The target is an N-acetyltransferase from Pantoea, possibly a single domain of the full protein. Its binding site is a largely hydrophobic surface of strands and loops, rich in aromatic side chains and bordered by a helix.

Target sequence: MEIKIGHIEDRQTEEYIIQQLWQHNSRFADVNMKPLNVILYDDEQHIQGGLLAHTWFGTLDIHYLWIDEAHRKHGTGRELMQKAEEEARRRGCHMAVVDTLSFQARGFYEKLGYRVYGEQDGYAQRFARYYLAKRL

Starting binder, a 118-residue nanobody: EVQLVESGGRLVRTGGSLRLSCAASGSIPIILIMGWFRQAPGKEREVVALIMVPFGIPWHADFVKGRFTISRDNAKNTVYLQMNSLKPEDTAVYYCAAYSGPTRSVYWGQGTQVTVSS

Predicted complex (target, then binder):
């Protein structure tokens, strides 16, 4: 058995670990965990933005939202969020959640109707993690 | 460390009523969902009822709809399951569960036995 410290992104290893965590949670709860991804493609099929999430327990749990800088000022983030929420409603979800370390990103979610339901301090003694929820 | 403590399980007659409670104690992370699961001997654990904590939205499995009601005391981090019109098939160990956003983990109680006699 060997422990290694990595200093470079390793997407395959990260995906494997994330998958094991989701499988573990599924075994201890009947959650019907399903991926929900909203991807923006340009006309040449290059990814210009994406939202990665899962639905479970009647909840849309948003993990990542990324938008290429060329598209950020055109309401693209709002469109990806709204598409995810619409699909989550079709799946029977009643709530969406997201968390962030960024006070400015908090404002983005609040303008979309999310409200803070929890805050966790202590990240480098300077940051808070904001946990936000929206009724769907 | 979150600890969930169930109480209220006992022997009751068919048609009777029972109220279970579950209190979260210790250092409480941000809890997103709380609820009740049950497991009868030789069967898999199944969800009975959930409550989505930020807005207090309840959900009940179809096999208990109209008979069981989940509720929560927001001030005490306590969830309840009111069980009416009990049937022998409701006999099981009932487990409280909580899902925490910060840990992305499900925490389980040790369970409380509910036995429904004929």
């Amino acid at each position: 058995m060997e422990i290694k410290i990595g200093h470079i992104e390793d997407r395959q290893t990260e995906e494997y670990i994330i998958q094991q965590l989701w499988q573990h949670n599924s075994r201890f709860a009947d959650v019907n965990m399903k991926p929900l991804n909203v991807i923006l493609y340009d006309d040449e099929q290059h990814i210009q933005g994406g939202l990665l999430a899962h639905t479970w327990f009647g909840t849309l749990d948003i993990h990542y939202l990324w938008i290429d800088e060329a598209h950020r000022k055109h309401g693209t983030g709002r469109e990806l969020m709204q598409k995810a929420e619409e699909e989550a409603r079709r799946r029977g979800c009643h709530m969406a959640v997201v968390d962030t370390l960024s006070f400015q990103a908090r404002g983005f979610y609040e303008k979309l109707g999310y409200r803070v339901y929890g805050e966790q301090d202590g990240y480098a003694q300077r940051f808070a993690r904001y946990y936000l929820a929206k009724r769907l | 460390e979150v600890q969930l403590v169930e109480s209220g399980g006992r022997l009751v007659r068919t048609g009777g009523s029972l109220r279970l409670s579950c209190a979260a104690s210790g250092s409480i992370p941000i809890i997103l969902i709380m609820g009740w699961f049950r497991q009868a001997p030789g069967k898999e654990r199944e969800v009975v009822a959930l409550i989505m904590v930020p807005f207090g939205i309840p959900w009940h499995a179809d096999f208990v709809k109209g008979r069981f009601t989940i509720s929560r005391d927001n001030a005490k981090n306590t969830v309840y399951l009111q069980m009416n019109s009990l049937k022998p098939e409701d006999t099981a160990v009932y487990y409280c569960a909580a899902y925490s956003g910060p840990t992305r983990s499900v925490y389980w109680g040790q369970g409380t036995q509910v036995t429904v006699s004929s």

Numbering runs sequentially along each chain. The binder's CDR1 lies against target Tyr117 and Tyr131, CDR2 covers target Met95 and its neighbours, and CDR3 reaches target Trp56. All structures and effects of mutation described here are computed predictions, not measurements.

## Trial 1: I30S/M52N

Binder Ile30 rests on target Tyr117, Gly118 and Tyr131, and binder Met52 on target Met95. With I30S/M52N, predicted binding holds steady, and the starting design is retained.

Serine keeps only target Tyr131, while asparagine stays on target Met95 and hydrogen-bonds to His94. The binder shifts, bringing its Pro29 against the target, which may offset the lost packing.

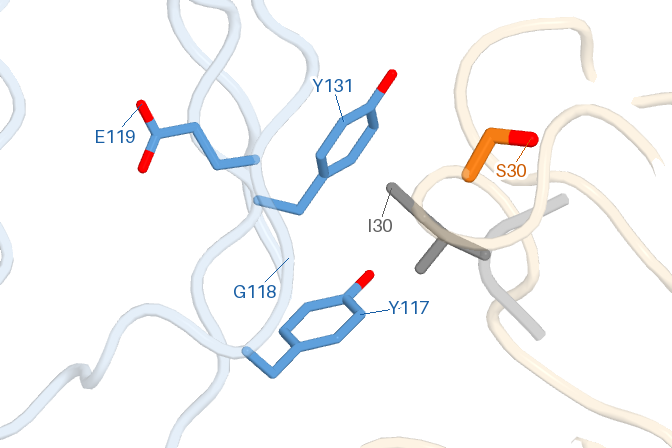
I30S near target Tyr117, Gly118 and Tyr131, with the old side chain gray, the new one orange and target residues blue. The close-ups each come from a single predicted structure, whose polar contacts are dashed; the text follows the consensus of the predictions, so the two can differ.

## Trial 2: I30R/R104Y

This pair changes binder Ile30 again, along with binder Arg104, which hydrogen-bonds to target His63 and, through its backbone, Asn25. Introduced into this binder, I30R/R104Y is a predicted setback for binding and is dropped.

The variant cannot be placed reliably on the target, so contacts offer no explanation.

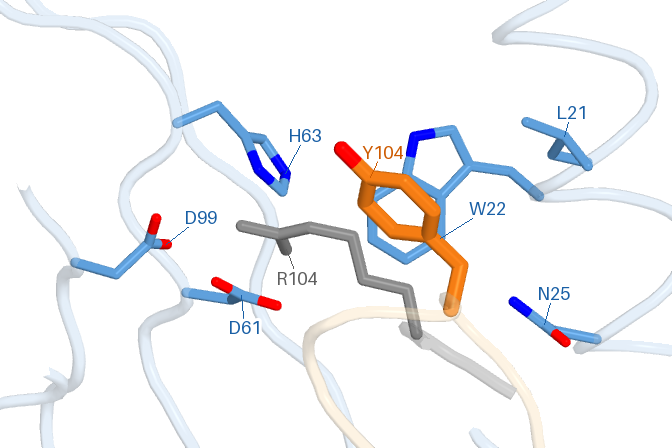
R104Y, laid onto the earlier pose, near target Asn25, His63 and Asp99.

## Trial 3: L32I

Binder Leu32 sits among target Met95, Val97 and Tyr117. In simulations of the complex, the L32I variant binds about as favorably as the starting design, which stays.

Isoleucine loses target Met95 but keeps Val97 and Tyr117. This hydrophobic patch apparently accepts either branching pattern.

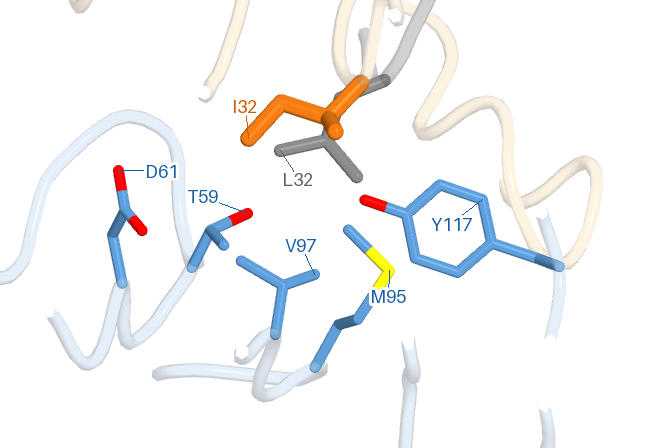
L32I beside target Met95, Val97 and Tyr117.

## Trial 4: I33F/L50R

Binder Ile33 in CDR1 and Leu50 in CDR2 both touch target Phe57. With I33F/L50R, predicted binding improves, making this the best design so far.

Phenylalanine spans target Trp56 and Phe57, and arginine still lies against Phe57. Broader packing on the aromatic pair is a plausible cause, although neither mutation is tested alone.

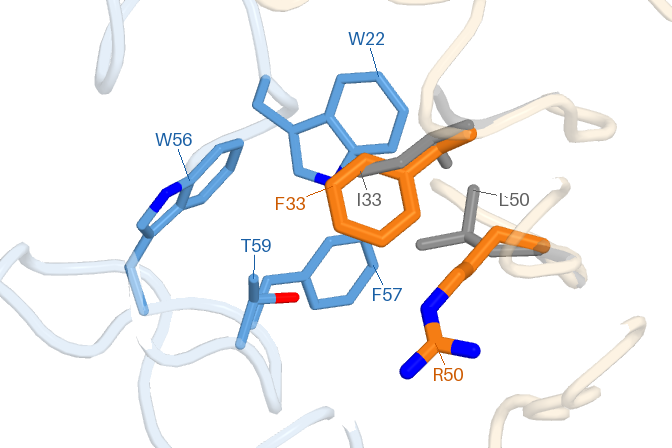
I33F/L50R near target Trp56 and Phe57, with the old binder laid onto the new pose.

## Trial 5: F33L/R50L

Binder Phe33, on target Trp56 and Phe57, and binder Arg50, on Phe57, both become leucine. F33L/R50L is computed to be neutral for binding and is not adopted.

Both leucines touch target Phe57, as does binder Val47. Contact between position 33 and target Trp56 is lost, so a ring there seems dispensable in this setting.

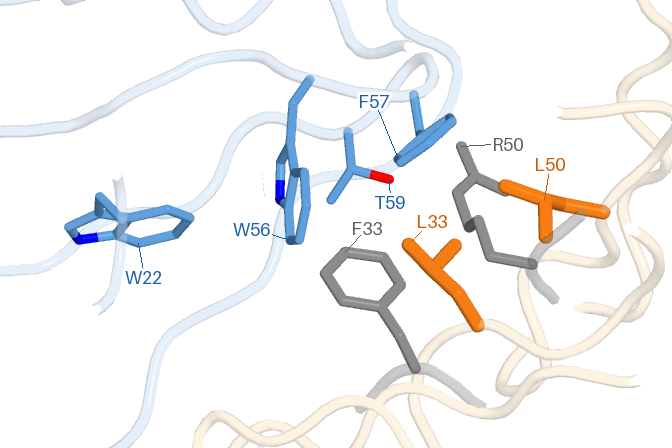
F33L/R50L beside target Trp56 and Phe57.

## Trial 6: I30V/F55L

Binder Ile30 now lies along target residues 117 to 120 and Tyr131. Binder Phe55 covers target Met95, Arg115 and residues 133 to 135. The modelled I30V/F55L variant binds less favorably than the best design so far and is set aside.

Valine keeps only the tyrosines, leucine loses target Arg115 and Ala133, and binder Pro54 loses its backbone hydrogen bond. Smaller side chains probably cover this surface less well, though either mutation could be responsible.

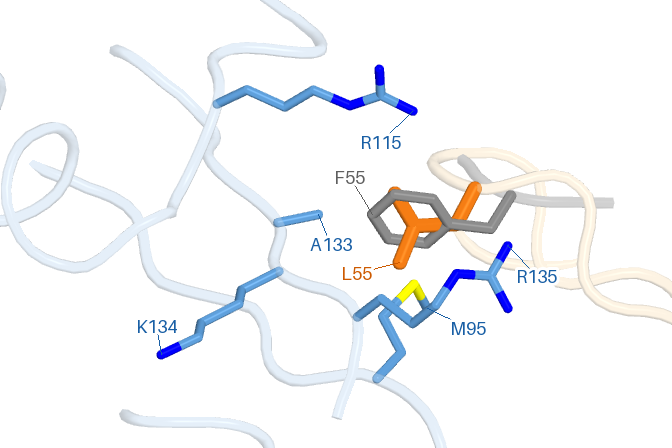
F55L near target Met95, Arg115, Ala133 and Arg135.

## Trial 7: P54S

Binder Pro54 nestles against target Met95, Tyr117 and Ala133, its backbone hydrogen-bonded to Arg115. With P54S, predicted binding weakens, so proline stays.

Serine touches only target Tyr117, and the binder shifts. Proline likely supplies both a nonpolar surface and a backbone restraint that positions CDR2.

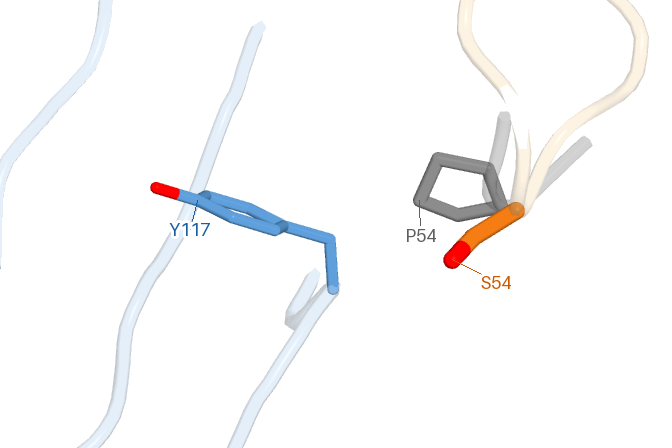
P54S beside target Tyr117, with the old binder laid onto the new pose.

## Trial 8: R50F/P102A

Binder Arg50 touches target Phe57, and binder Pro102 in CDR3 touches target Tyr131. Introduced together, R50F/P102A brings a large improvement in predicted binding and is carried forward.

Both new residues keep those partners. Binder Phe37, in the framework, also reaches target Phe57, while binder Leu32 and Phe33 gain target Val97 and Thr59, respectively. An aromatic cluster around Phe57 may suit it better than a flexible, charged neighbour, but the alanine could also contribute.

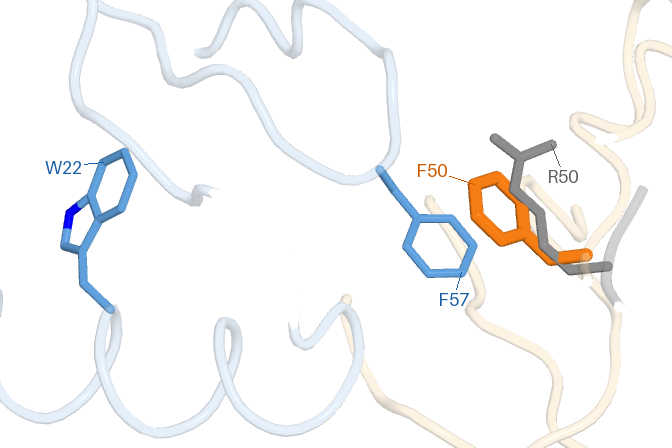
R50F near target Trp22 and Phe57.

## Trial 9: P54M/V106L

Binder Pro54, on the target's Met95 patch, changes together with binder Val106, which touches target Phe28. In simulations, the P54M/V106L variant binds far less favorably than the best design so far and is discarded.

Methionine touches target Arg115 and Tyr117 but loses Met95, Ala133 and the backbone hydrogen bond. Leucine finds no stable partner. Hydrophobicity alone seems not to replace proline, though the change at 106 may share the blame.

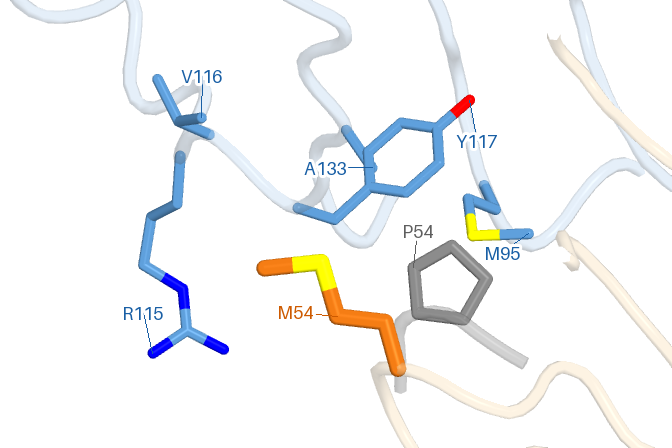
P54M near target Met95, Arg115, Tyr117 and Ala133.

## Trial 10: F33E/G101I

Binder Phe33 contacts target Trp56, Phe57, Thr59 and Met95, whereas binder Gly101 only grazes target Tyr131. With F33E/G101I, predicted binding weakens sharply, and neither mutation is kept.

Glutamate retains only target Trp56, and binder Phe37 leaves target Phe57. Isoleucine does meet target Tyr131. A charge in the aromatic cluster is probably costly, and the bulk at 101 may add strain.

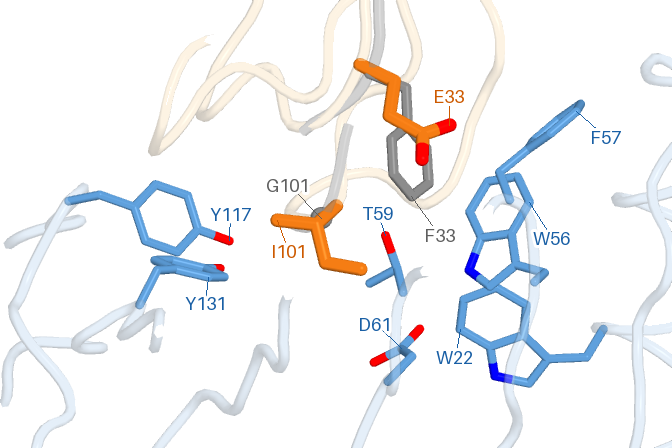
F33E/G101I near target Trp56, Phe57 and Tyr131.

## Trial 11: P29N

Binder Pro29 in CDR1 makes only glancing contact with target Gln120. In this binder, P29N is a setback for predicted binding and is rejected.

Asparagine hydrogen-bonds to the backbone of target Glu119, but binder Leu32 and Phe37 lose target Met95 and Phe57, respectively. The proline may matter mainly by shaping its loop.

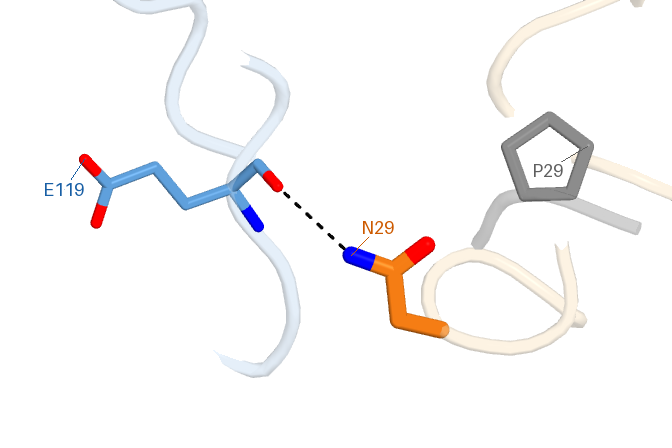
P29N beside target Glu119, with the old binder laid onto the new pose.

## Trial 12: I30N/Y99L

Binder Ile30 touches target Tyr117, Gly118, Gln120 and Tyr131, and binder Tyr99 rests on target Trp56. The simulated I30N/Y99L variant binds far less favorably than the best design so far and is dropped.

Asparagine keeps the tyrosines, and leucine touches target Trp56 and Phe57. However, the binder moves and its Phe33 loses Trp56. Removing the ring at 99 may unsettle the aromatic packing, but its effect is not isolated.

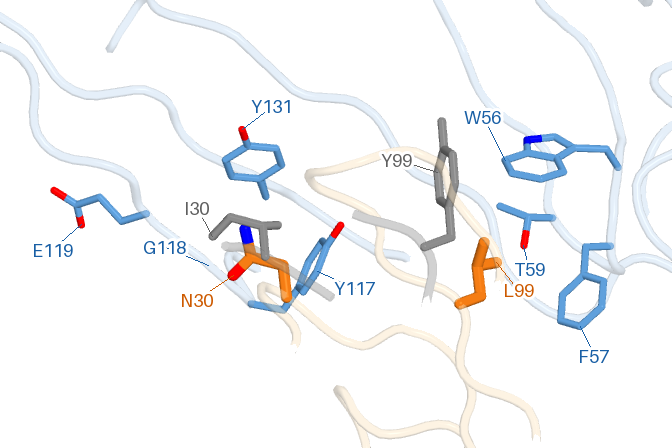
I30N/Y99L near target Trp56, Phe57, Tyr117 and Tyr131.

## Trial 13: G101A

Binder Gly101, which just brushes target Tyr131, gains a methyl group. With G101A, predicted binding improves, and the variant becomes the best design so far.

The new alanine takes over contact with target Tyr131 from binder Ala102. Its methyl probably fills a small gap against the ring and may also steady CDR3.

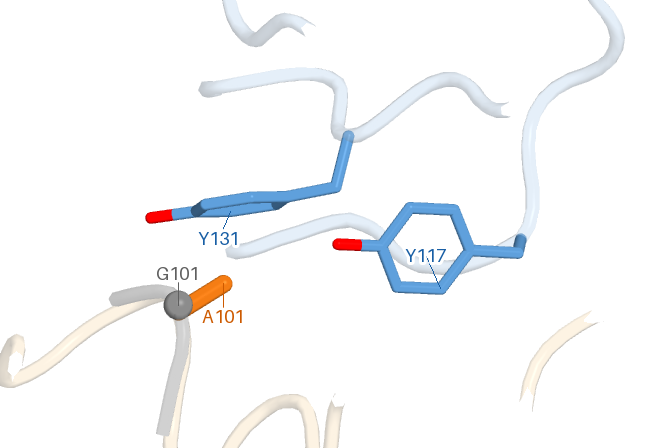
G101A beside target Tyr117 and Tyr131.

## Trial 14: M52E/V106T

Binder Met52 lies on target His94 and Met95, and binder Val106 on target Phe28. Introduced here, M52E/V106T is a computed setback for binding and is not kept.

Glutamate keeps both partners and hydrogen-bonds to His94, while threonine trades Phe28 for a hydrogen bond to the backbone of target Asn25. These bonds may not repay the cost of removing water from polar groups.

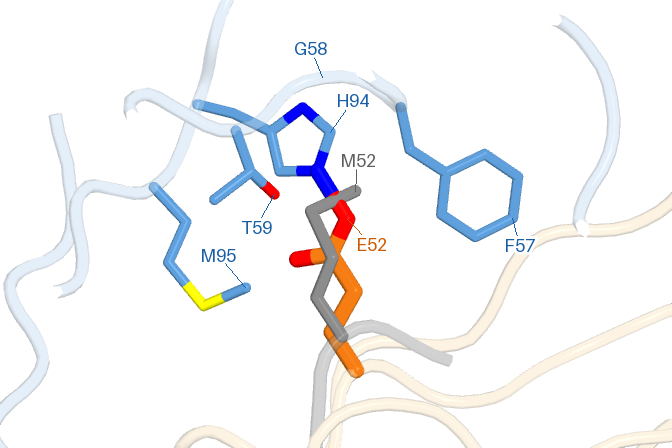
M52E near target His94 and Met95.

## Trial 15: I30T/F50Y

Binder Ile30 contacts target Tyr117, Gly118 and Tyr131, and binder Phe50 meets target Phe57. In simulations, the I30T/F50Y variant binds about as favorably as the best design so far, which is retained.

Threonine keeps both target tyrosines. Binder Tyr50 preserves the ring contact and hydrogen-bonds to the backbone of target Phe57. Hydroxyl groups seem tolerable here while the main packing survives.

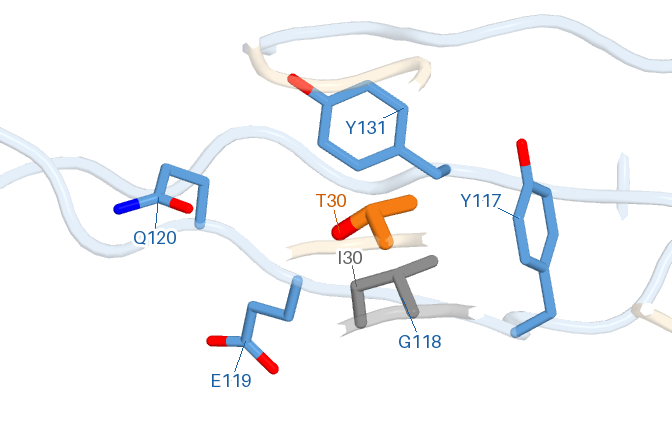
I30T beside target Tyr117, Gly118 and Tyr131.

## Trial 16: M52W/R104S

Binder Met52 touches target His94 and Met95, and binder Arg104 now forms a salt bridge with target Asp99. With M52W/R104S, predicted binding weakens, and the pair is dropped.

Tryptophan keeps methionine's partners and adds hydrogen bonds to target Thr59 and the Phe57 backbone. Serine scarcely reaches target Asn25. The lost salt bridge may outweigh the gains, or the large ring may crowd binder Phe33, which loses Thr59.

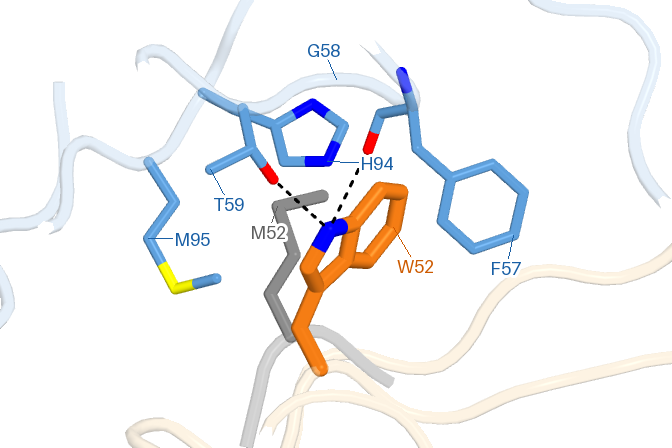
M52W near target Phe57, Thr59, His94 and Met95.

## The resulting design

The best design overall comes from trial 13 and carries I33F/L50F/G101A/P102A relative to the start. Its predicted binding is far better, and its interface is modelled with confidence.

Final sequence: EVQLVESGGRLVRTGGSLRLSCAASGSIPIILFMGWFRQAPGKEREVVAFIMVPFGIPWHADFVKGRFTISRDNAKNTVYLQMNSLKPEDTAVYYCAAYSAATRSVYWGQGTQVTVSS

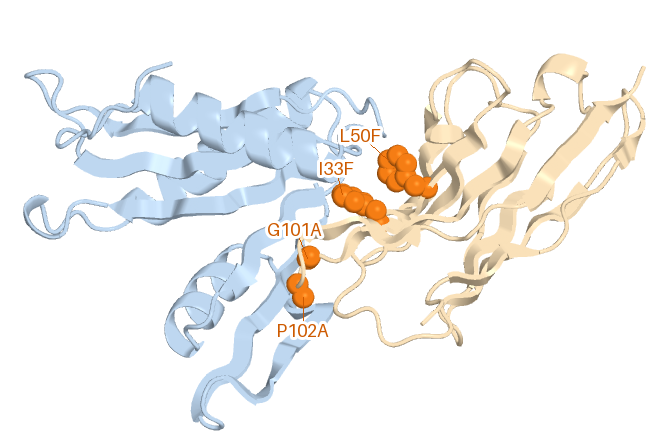
The final complex, with the target pale blue, the binder pale orange and side chains that differ from the start as orange spheres.

The predictions favor hydrophobic packing around target Trp56 and Phe57, supplied by binder Phe33, Phe37, Phe50 and Tyr99. In paired changes, leucine is tolerated at 33 and tyrosine at 50. Around target Met95, they favor leucine or isoleucine at binder position 32, with binder Met52, Pro54 and Phe55. Target Tyr131 suits a small alanine at binder position 101, while position 30 can accept serine or threonine in some combinations. Binder Arg104 and Val106 complete the interface at target Asp99 and Phe28.

The clearest changes to avoid are replacements of binder Pro29 and Pro54. Paired mutations also argue, less directly, against acidic residues at 33 or 52, and against removing the rings at 55 and 99 or replacing Arg104 and Val106. On this surface, the predictions reward nonpolar fit and preserved loop shape more than added hydrogen bonds.